User: The target is the large ribosomal subunit protein bL21m from Piptocephalidaceae, possibly just one domain of it, and the binder is a nanobody.

Target: MSSSSSSLPADIQEAAQLLREQKNHYAVIEIMGRSFLVTKNDIVVVDHLRHAQVGDILEFDRIREIGSMDYTLYGKPVVDPRMVRVRATVIEEPKSSEIIKIKFKKRKNYHRRLRYRHHYTLLRISEVEMLPAN

Starting design: QVQLQESGGGLVQSGGSLRLSCAASRNHVILYEMGWYRQAPGNQRELVASISLEEETEYVDSVKGRFTISRDIAENTVYLQMNSLNPEDTAVYYCKGSIKESGVRIPYWGKGTQVTVSS

The predicted pose of the binder on its target:
Amino acid sequence: MSSSSSSLPADIQEAAQLLREQKNHYAVIEIMGRSFLVTKNDIVVVDHLRHAQVGDILEFDRIREIGSMDYTLYGKPVVDPRMVRVRATVIEEPKSSEIIKIKFKKRKNYHRRLRYRHHYTLLRISEVEMLPAN
Amino acid sequence: QVQLQESGGGLVQSGGSLRLSCAASRNHVILYEMGWYRQAPGNQRELVASISLEEETEYVDSVKGRFTISRDIAENTVYLQMNSLNPEDTAVYYCKGSIKESGVRIPYWGKGTQVTVSS
């Protein structure tokens, strides 16, 4: 019987079981070097995801913790991906108001305006769940 | 956006074989994981087989020993060799590919190809 090579340590399994018995989980996700505390239906704003489009369902790779009213499971640094699933739906890809950056070159008596807009992806959290035991 | 195109479905007699192929439209984009799912009428879409970039495979129990998944990473193509087919394998087969970007996995789905196994 070979399943133990992917098994979680026993203390982690016990904590996971306590969490699975509760409802309404939260998670701290890590994306683009930032952490977000999320529950279902929260909106998270991130820099534009080039390969996503509105309507796509995404899964977060890095979950620093998952918890409920009474229990929290912390990662070191992340919770084992086999224990947790956080999904989101892309709902919008907005651009910021135009930002004007002015550049001067002293010797050339030069004035330049740079115009750009930040491009974002809005994610609505659709699932924050503990996964069943293997 | 990545588009996936399945081919190789059709009608086959019980005990027969089919080979499904799925090609991705954007070769410069590395698909982290590719796989096959199926959906029979009235049922939910279920995993059949998956294969990672490291060519690690997973299969649903009902197809182990009969189906083989493989991939050509350079061509962004995944294959499913289906042997010893039975009528319970009848379903629409969907290709799935995933990209990892900035800490999320982004799935893409094909439109599906019908596999019908007659008795």

How does the nanobody sit?

Reply: All structures here, and all gains, losses and ties, are computed estimates rather than measurements. Numbering runs sequentially along each chain, without an antibody scheme.

The binder lays CDR3 along a target strand and its neighboring loops. Its Gly103 and Arg105 form backbone hydrogen bonds with target Asp61 and Glu59, its Val104 and Ile106 cover a hydrophobic patch around target Leu58, and its Glu101 reaches the target loop carrying Arg50 and His51.

User: What do R26D in CDR1 and G103M in CDR3 do?

Reply: The variant ranks worse than the start. Binder Arg26 only grazes target His51, while Gly103 bonds to the backbone of target Asp61. With aspartate and methionine there, the nanobody has no reliable placement, and neither replacement can be singled out.

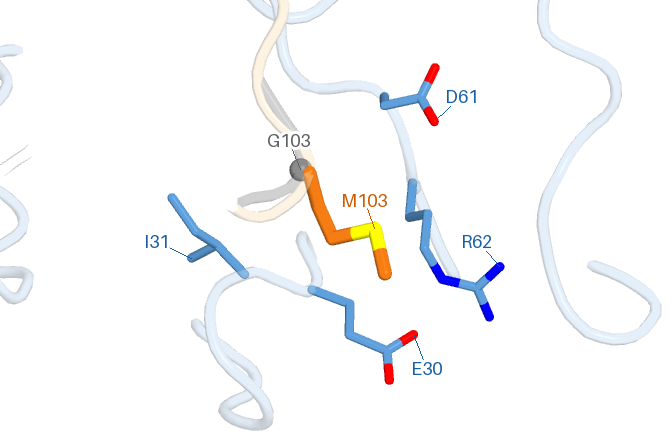
G103M beside target Ile31, Asp61 and Arg62, with the old side chain gray, the new one orange and target residues blue. The close-ups each come from a single predicted structure, whose polar contacts are dashed; a bond that most other predictions lack is treated as absent in the text.

User: And R26G with E101K?

Reply: The calculation disfavors it. Binder Glu101 rests against target Leu49 and Arg50 and hydrogen-bonds to the backbone of Arg50 and His51. Lysine's side chain cannot accept hydrogen bonds, which may explain why the pose becomes uncertain, though losing Arg26 could contribute.

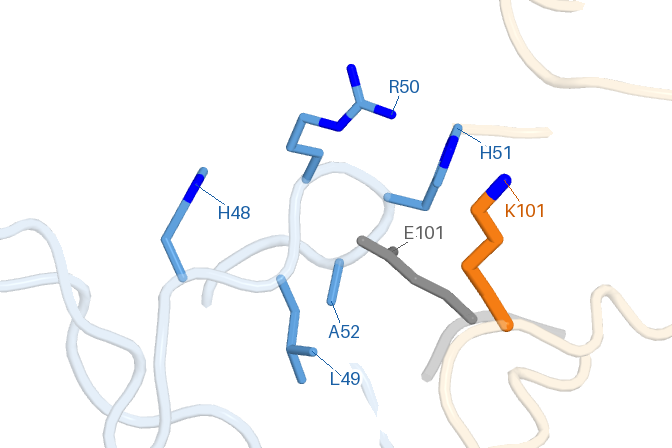
E101K beside target Leu49, Arg50 and His51.

User: What about S102G and V104T in CDR3?

Reply: This pair is inferior by the score. Binder Ser102 touches target Met32, and Val104 nestles among target Leu49, Leu58 and Phe60. Glycine removes a side chain, while threonine brings a hydroxyl to an oily patch. Either might account for the lack of a dependable pose.

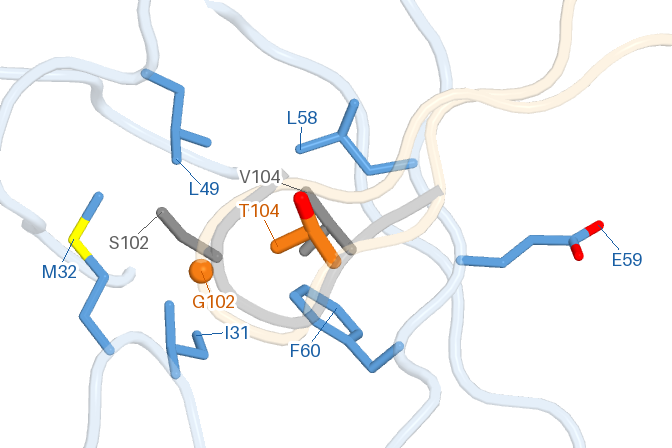
V104T and S102G with target Met32, Leu49, Leu58 and Phe60.

User: How does V104N with I106M fare?

Reply: It ranks worse. Binder Ile106 lies against target His51, Ala52 and Leu58, continuing the patch that Val104 covers. Polar asparagine and flexible methionine plausibly fit it less well than branched hydrocarbons, but their contacts cannot be assigned.

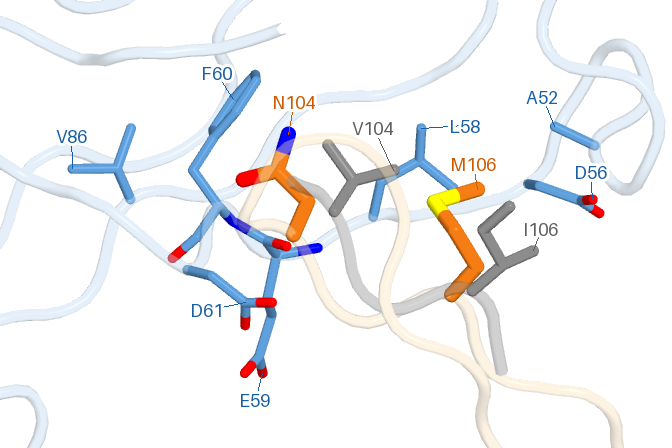
V104N and I106M laid onto the earlier design's pose, near target Ala52, Leu58 and Phe60.

User: Suppose the replacements are I99V and I106T.

Reply: They are disfavored by the calculation. Both CDR3 isoleucines touch target His51, and both replacements are shorter, with threonine also more polar. No trustworthy pose emerges, perhaps because less hydrophobic surface is available.

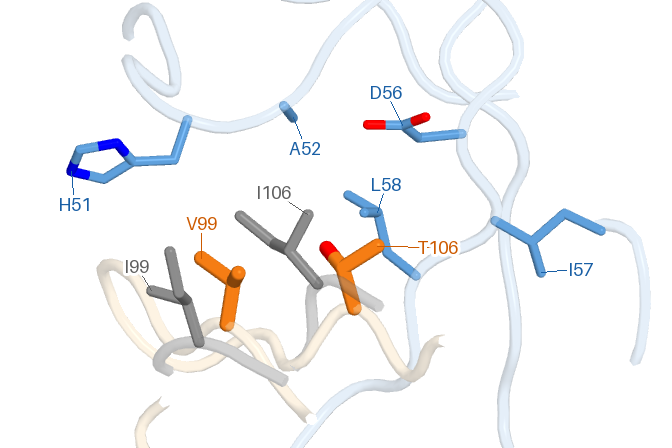
I106T and I99V near target His51, Ala52 and Leu58.

User: What does I106H do alone?

Reply: It ranks worse, so the start remains the working design. Changing this position is enough to leave the placement unsettled. A flat, polar ring probably suits target Ala52 and Leu58 less well than isoleucine does.

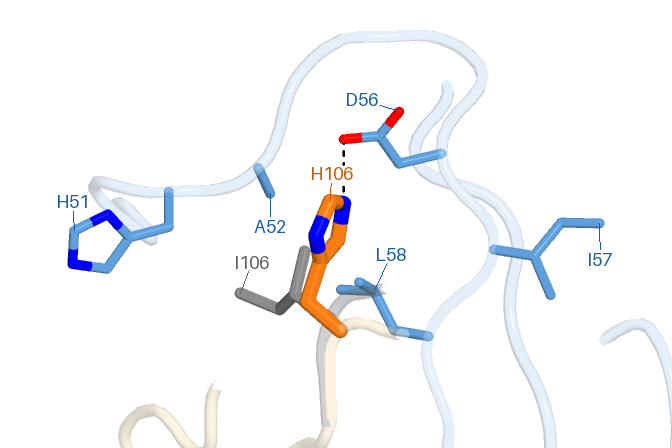
I106H beside target His51, Ala52 and Leu58.

User: How about S102Y with G103E?

Reply: This variant ranks better and becomes the working design. Binder Tyr102 keeps serine's contact with target Met32 and extends to Leu49. Binder Glu103 retains the backbone bond to target Asp61, adds contact with Ile31 and Arg62, and hydrogen-bonds to the Met32 backbone. The ring seems to cover more hydrophobic surface while glutamate supplies a polar anchor, but their contributions are not separated.

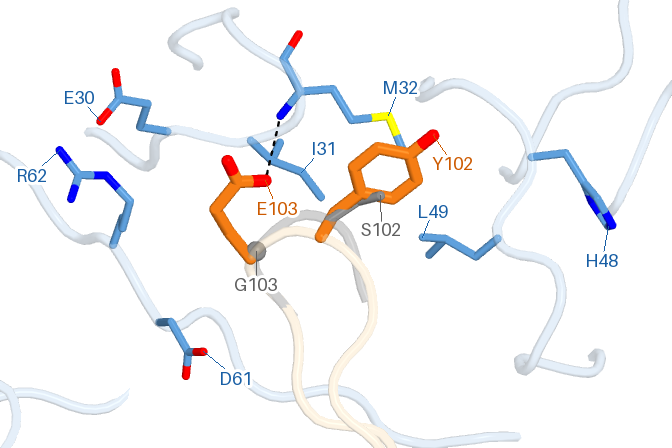
G103E and S102Y with target Ile31, Met32, Leu49, Asp61 and Arg62.

User: What happens with E101Q and E103Y?

Reply: The result is far inferior by the score. Both binder glutamates hydrogen-bond to target backbone, Glu101 at Arg50 and His51, and Glu103 at Met32 and Asp61. Without them the pose is unreliable. An amide and a bulky phenol may be poor substitutes for carboxylates as hydrogen-bond acceptors.

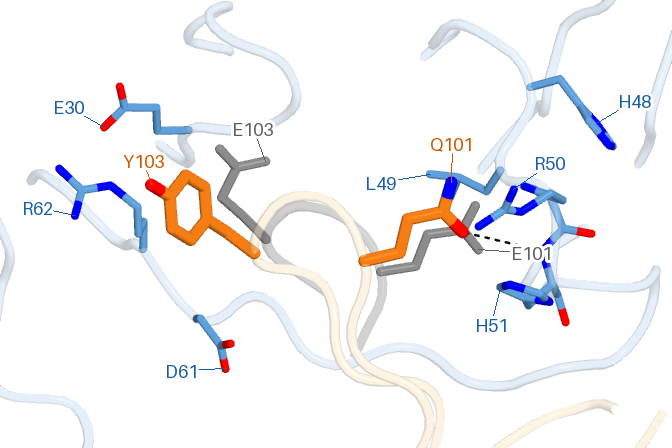
E103Y and E101Q near target Arg50, His51, Asp61 and Arg62.

User: And I99R with P107L, on opposite flanks of CDR3?

Reply: The calculation strongly favors them, and both join the working design. Binder Arg99 lies against target His51 as isoleucine does, and also hydrogen-bonds to it. Where Pro107 merely brushes target Ile57, Leu107 makes a backbone hydrogen bond with it and leans on target Glu59 and Arg87.

Proline lacks an amide hydrogen and restricts the backbone, so replacing it plausibly extends the strand pairing, though either replacement could drive the gain. Binder Arg105 also settles against target Glu59, while framework Lys96 comes near target Arg87, a possible repulsion.

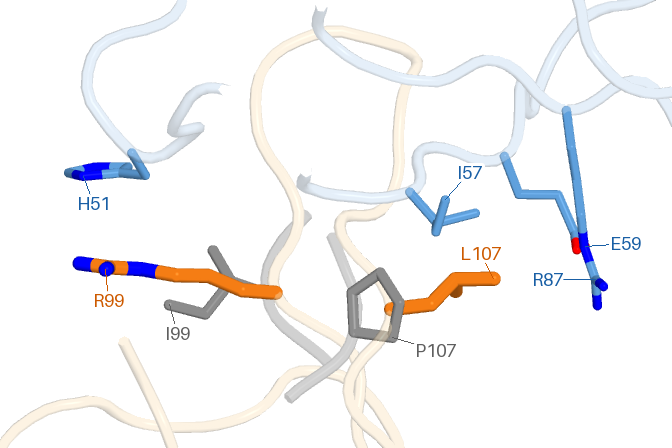
P107L and I99R with target His51, Ile57, Glu59 and Arg87.

User: What comes of K100M with Y102S?

Reply: That ranks worse than the working design. Binder Met100 touches target Asp61 but loses lysine's salt bridge, and Ser102 reaches target Met32 without tyrosine's contact with Leu49. Binder Glu103 and Arg105 also lose some packing. Both the charge and the ring may be useful.

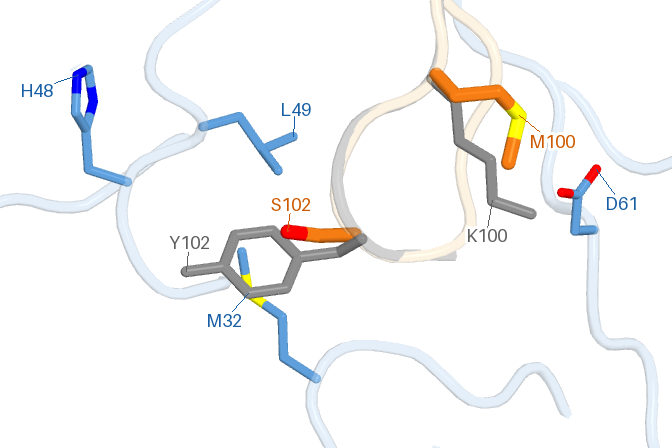
Y102S and K100M beside target Met32, Leu49 and Asp61.

User: How do V104K and I106M compare?

Reply: They rank far worse, with no credible pose. In the working design, Val104 meets target Leu49, Leu58 and Phe60, and Ile106 meets target His51, Ala52, Asp56 and Leu58. Burying lysine's charge among hydrocarbons is likely costly, although methionine may share the blame.

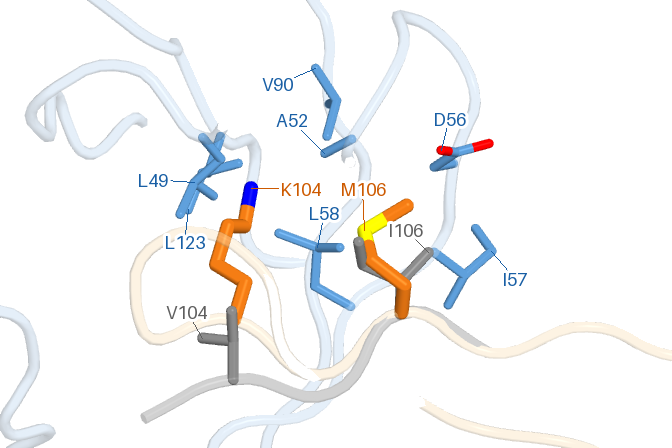
V104K and I106M laid onto the earlier design's pose, near target Leu49, Ala52 and Leu58.

User: What about Y102I and I106V?

Reply: The calculation strongly disfavors the pair. Binder Ile102 only skims target Ile31, giving up tyrosine's contacts with Met32 and Leu49. Binder Val106 keeps target Ala52, Asp56 and Leu58 but falls short of His51, and binder Glu101, Val104 and Arg105 lose some packing too. Reach and shape appear to matter alongside hydrophobicity.

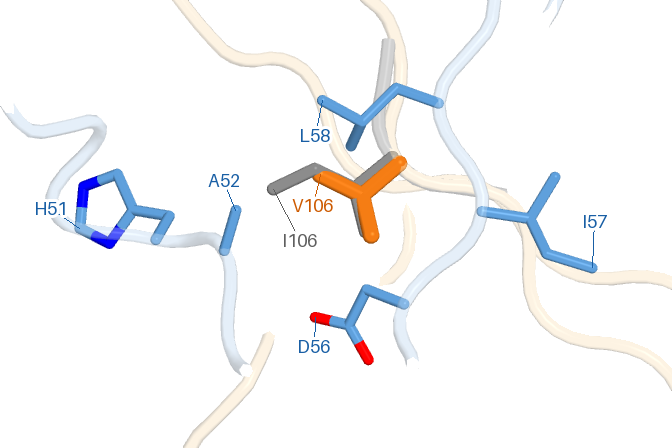
I106V with target His51, Ala52, Asp56 and Leu58.

User: And I106T with L107E?

Reply: By the score, this variant is far inferior, and its placement is uncertain. Threonine makes the contact with target Leu58 more polar, while glutamate would put a negative charge where leucine meets target Glu59. Repulsion is possible, but target Arg87 is also close, so that reading is tentative.

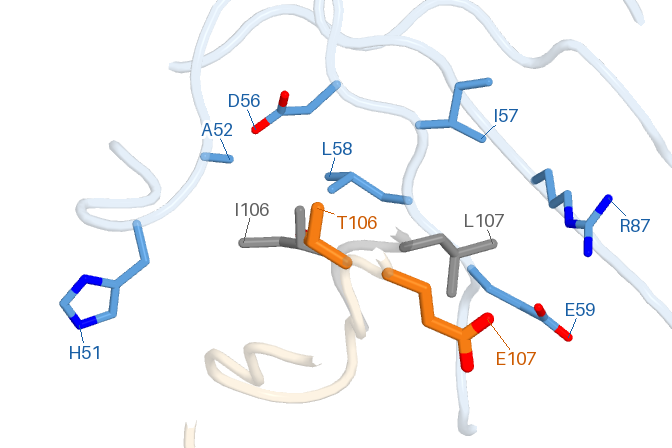
I106T and L107E near target Ile57, Leu58, Glu59 and Arg87.

User: Where does E101M with L107S land?

Reply: It ranks far worse. Methionine cannot reproduce glutamate's hydrogen bonds to the backbone of target Arg50 and His51, and serine offers target Glu59 and Arg87 less surface than leucine. With no dependable pose, these remain inferences from the old contacts.

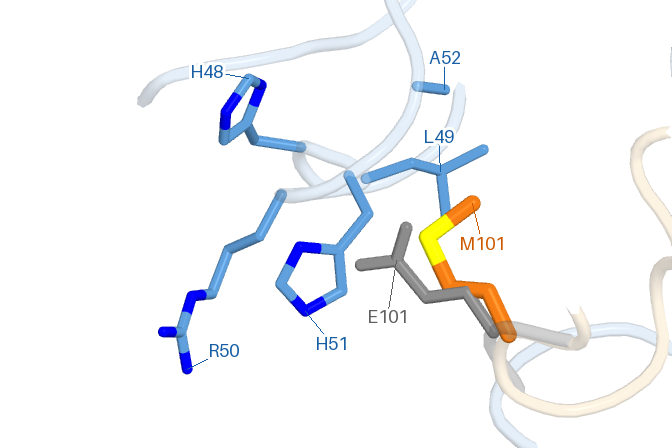
E101M beside target Leu49, Arg50 and His51.

User: What does S98T do?

Reply: It ranks about the same and is not carried forward. Neither serine nor threonine at this CDR3 position contacts the target consistently. Binder Leu107 gains some packing against target Ile57, without evident benefit.

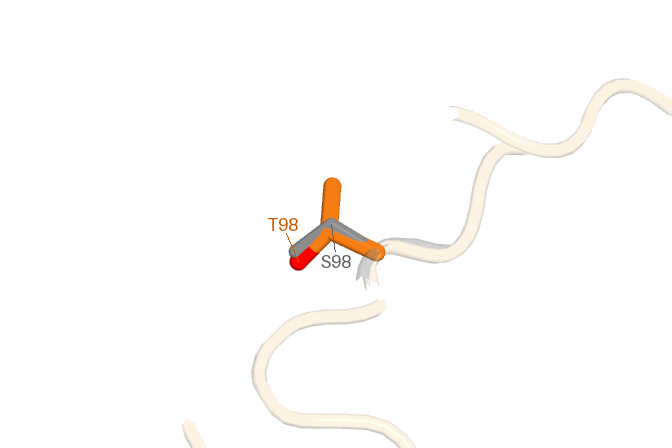
S98T, with no target residue close enough to be drawn.

User: How about K100E with I106V?

Reply: This is strongly disfavored by the calculation. Binder Glu100 turns a salt bridge with target Asp61 into a meeting of like charges. Val106 again misses target His51, and binder Val104 loses target Leu58, though Leu107 gains packing against target Ile57. Repulsion and looser coverage could both contribute.

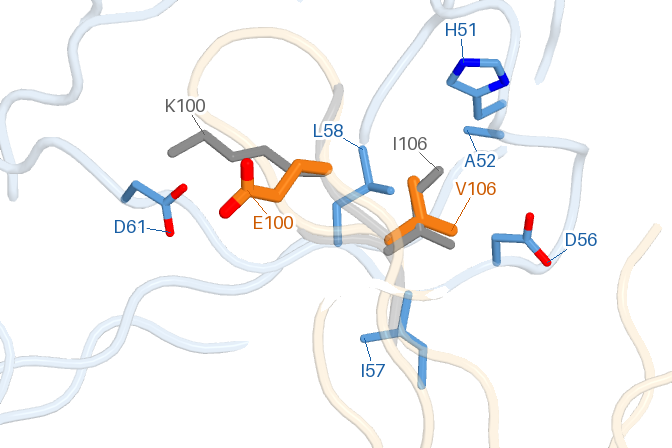
I106V and K100E with target His51, Leu58 and Asp61.

User: And Y32D in the binder's CDR1?

Reply: It is superior by the score and enters the working design. Neither tyrosine nor aspartate here has a lasting contact with the target, and binder Arg105 loses some packing against target Glu59. The contacts do not explain the gain.

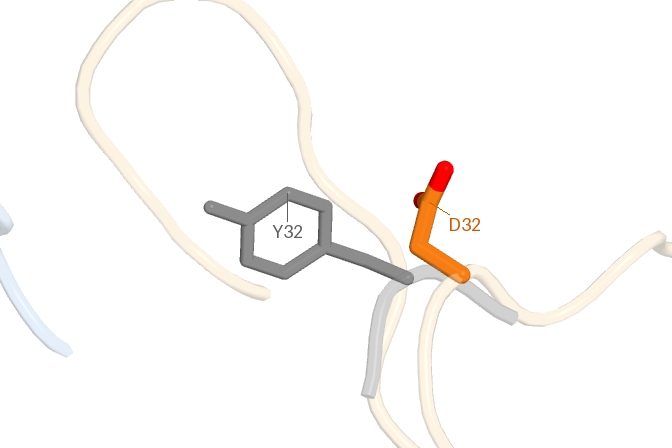
Y32D, with no target residue near enough to be shown.

User: Which design is best overall?

Reply: The one carrying Y32D, I99R, S102Y, G103E and P107L: QVQLQESGGGLVQSGGSLRLSCAASRNHVILDEMGWYRQAPGNQRELVASISLEEETEYVDSVKGRFTISRDIAENTVYLQMNSLNPEDTAVYYCKGSRKEYEVRILYWGKGTQVTVSS

It ranks far better than the start, and its predicted interface is moderately confident.

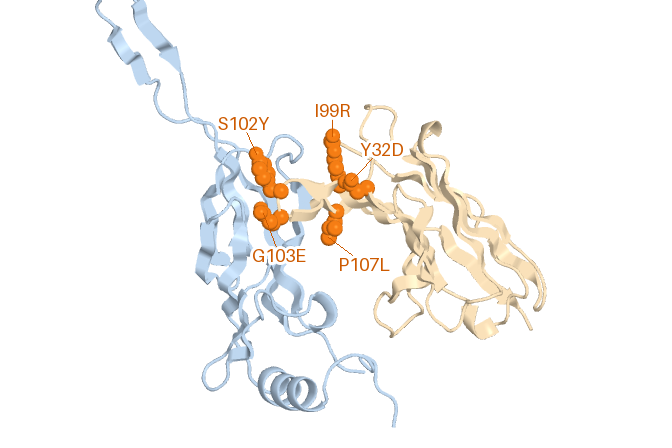
The whole final complex, with the target pale blue, the binder pale orange and side chains that differ from the start as orange spheres.

User: What does this target want from a binder?

Reply: The predictions favor a CDR3 whose backbone pairs with target Asp61, Glu59 and Ile57 through binder positions 103, 105 and 107, with leucine rather than proline at 107. They favor branched hydrophobic side chains, Val104 and Ile106, over the patch around target Leu58, and an aromatic Tyr102 spanning target Met32 and Leu49.

Around that core, the preferred binder has Glu101 and Glu103 bonding to target backbone, Arg99 bonding to target His51, and positive Lys100 and Arg105 facing the acidic stretch at target Glu59 and Asp61. Binder Asp32 is favored for reasons that are unclear.

The predictions argue against polar or charged residues at binder position 104, shorter or polar ones at 106, a negative charge at 100, and giving up the anchoring glutamates, Tyr102 or Leu107. Most of these preferences come from paired replacements, so the overall pattern is better supported than any single assignment.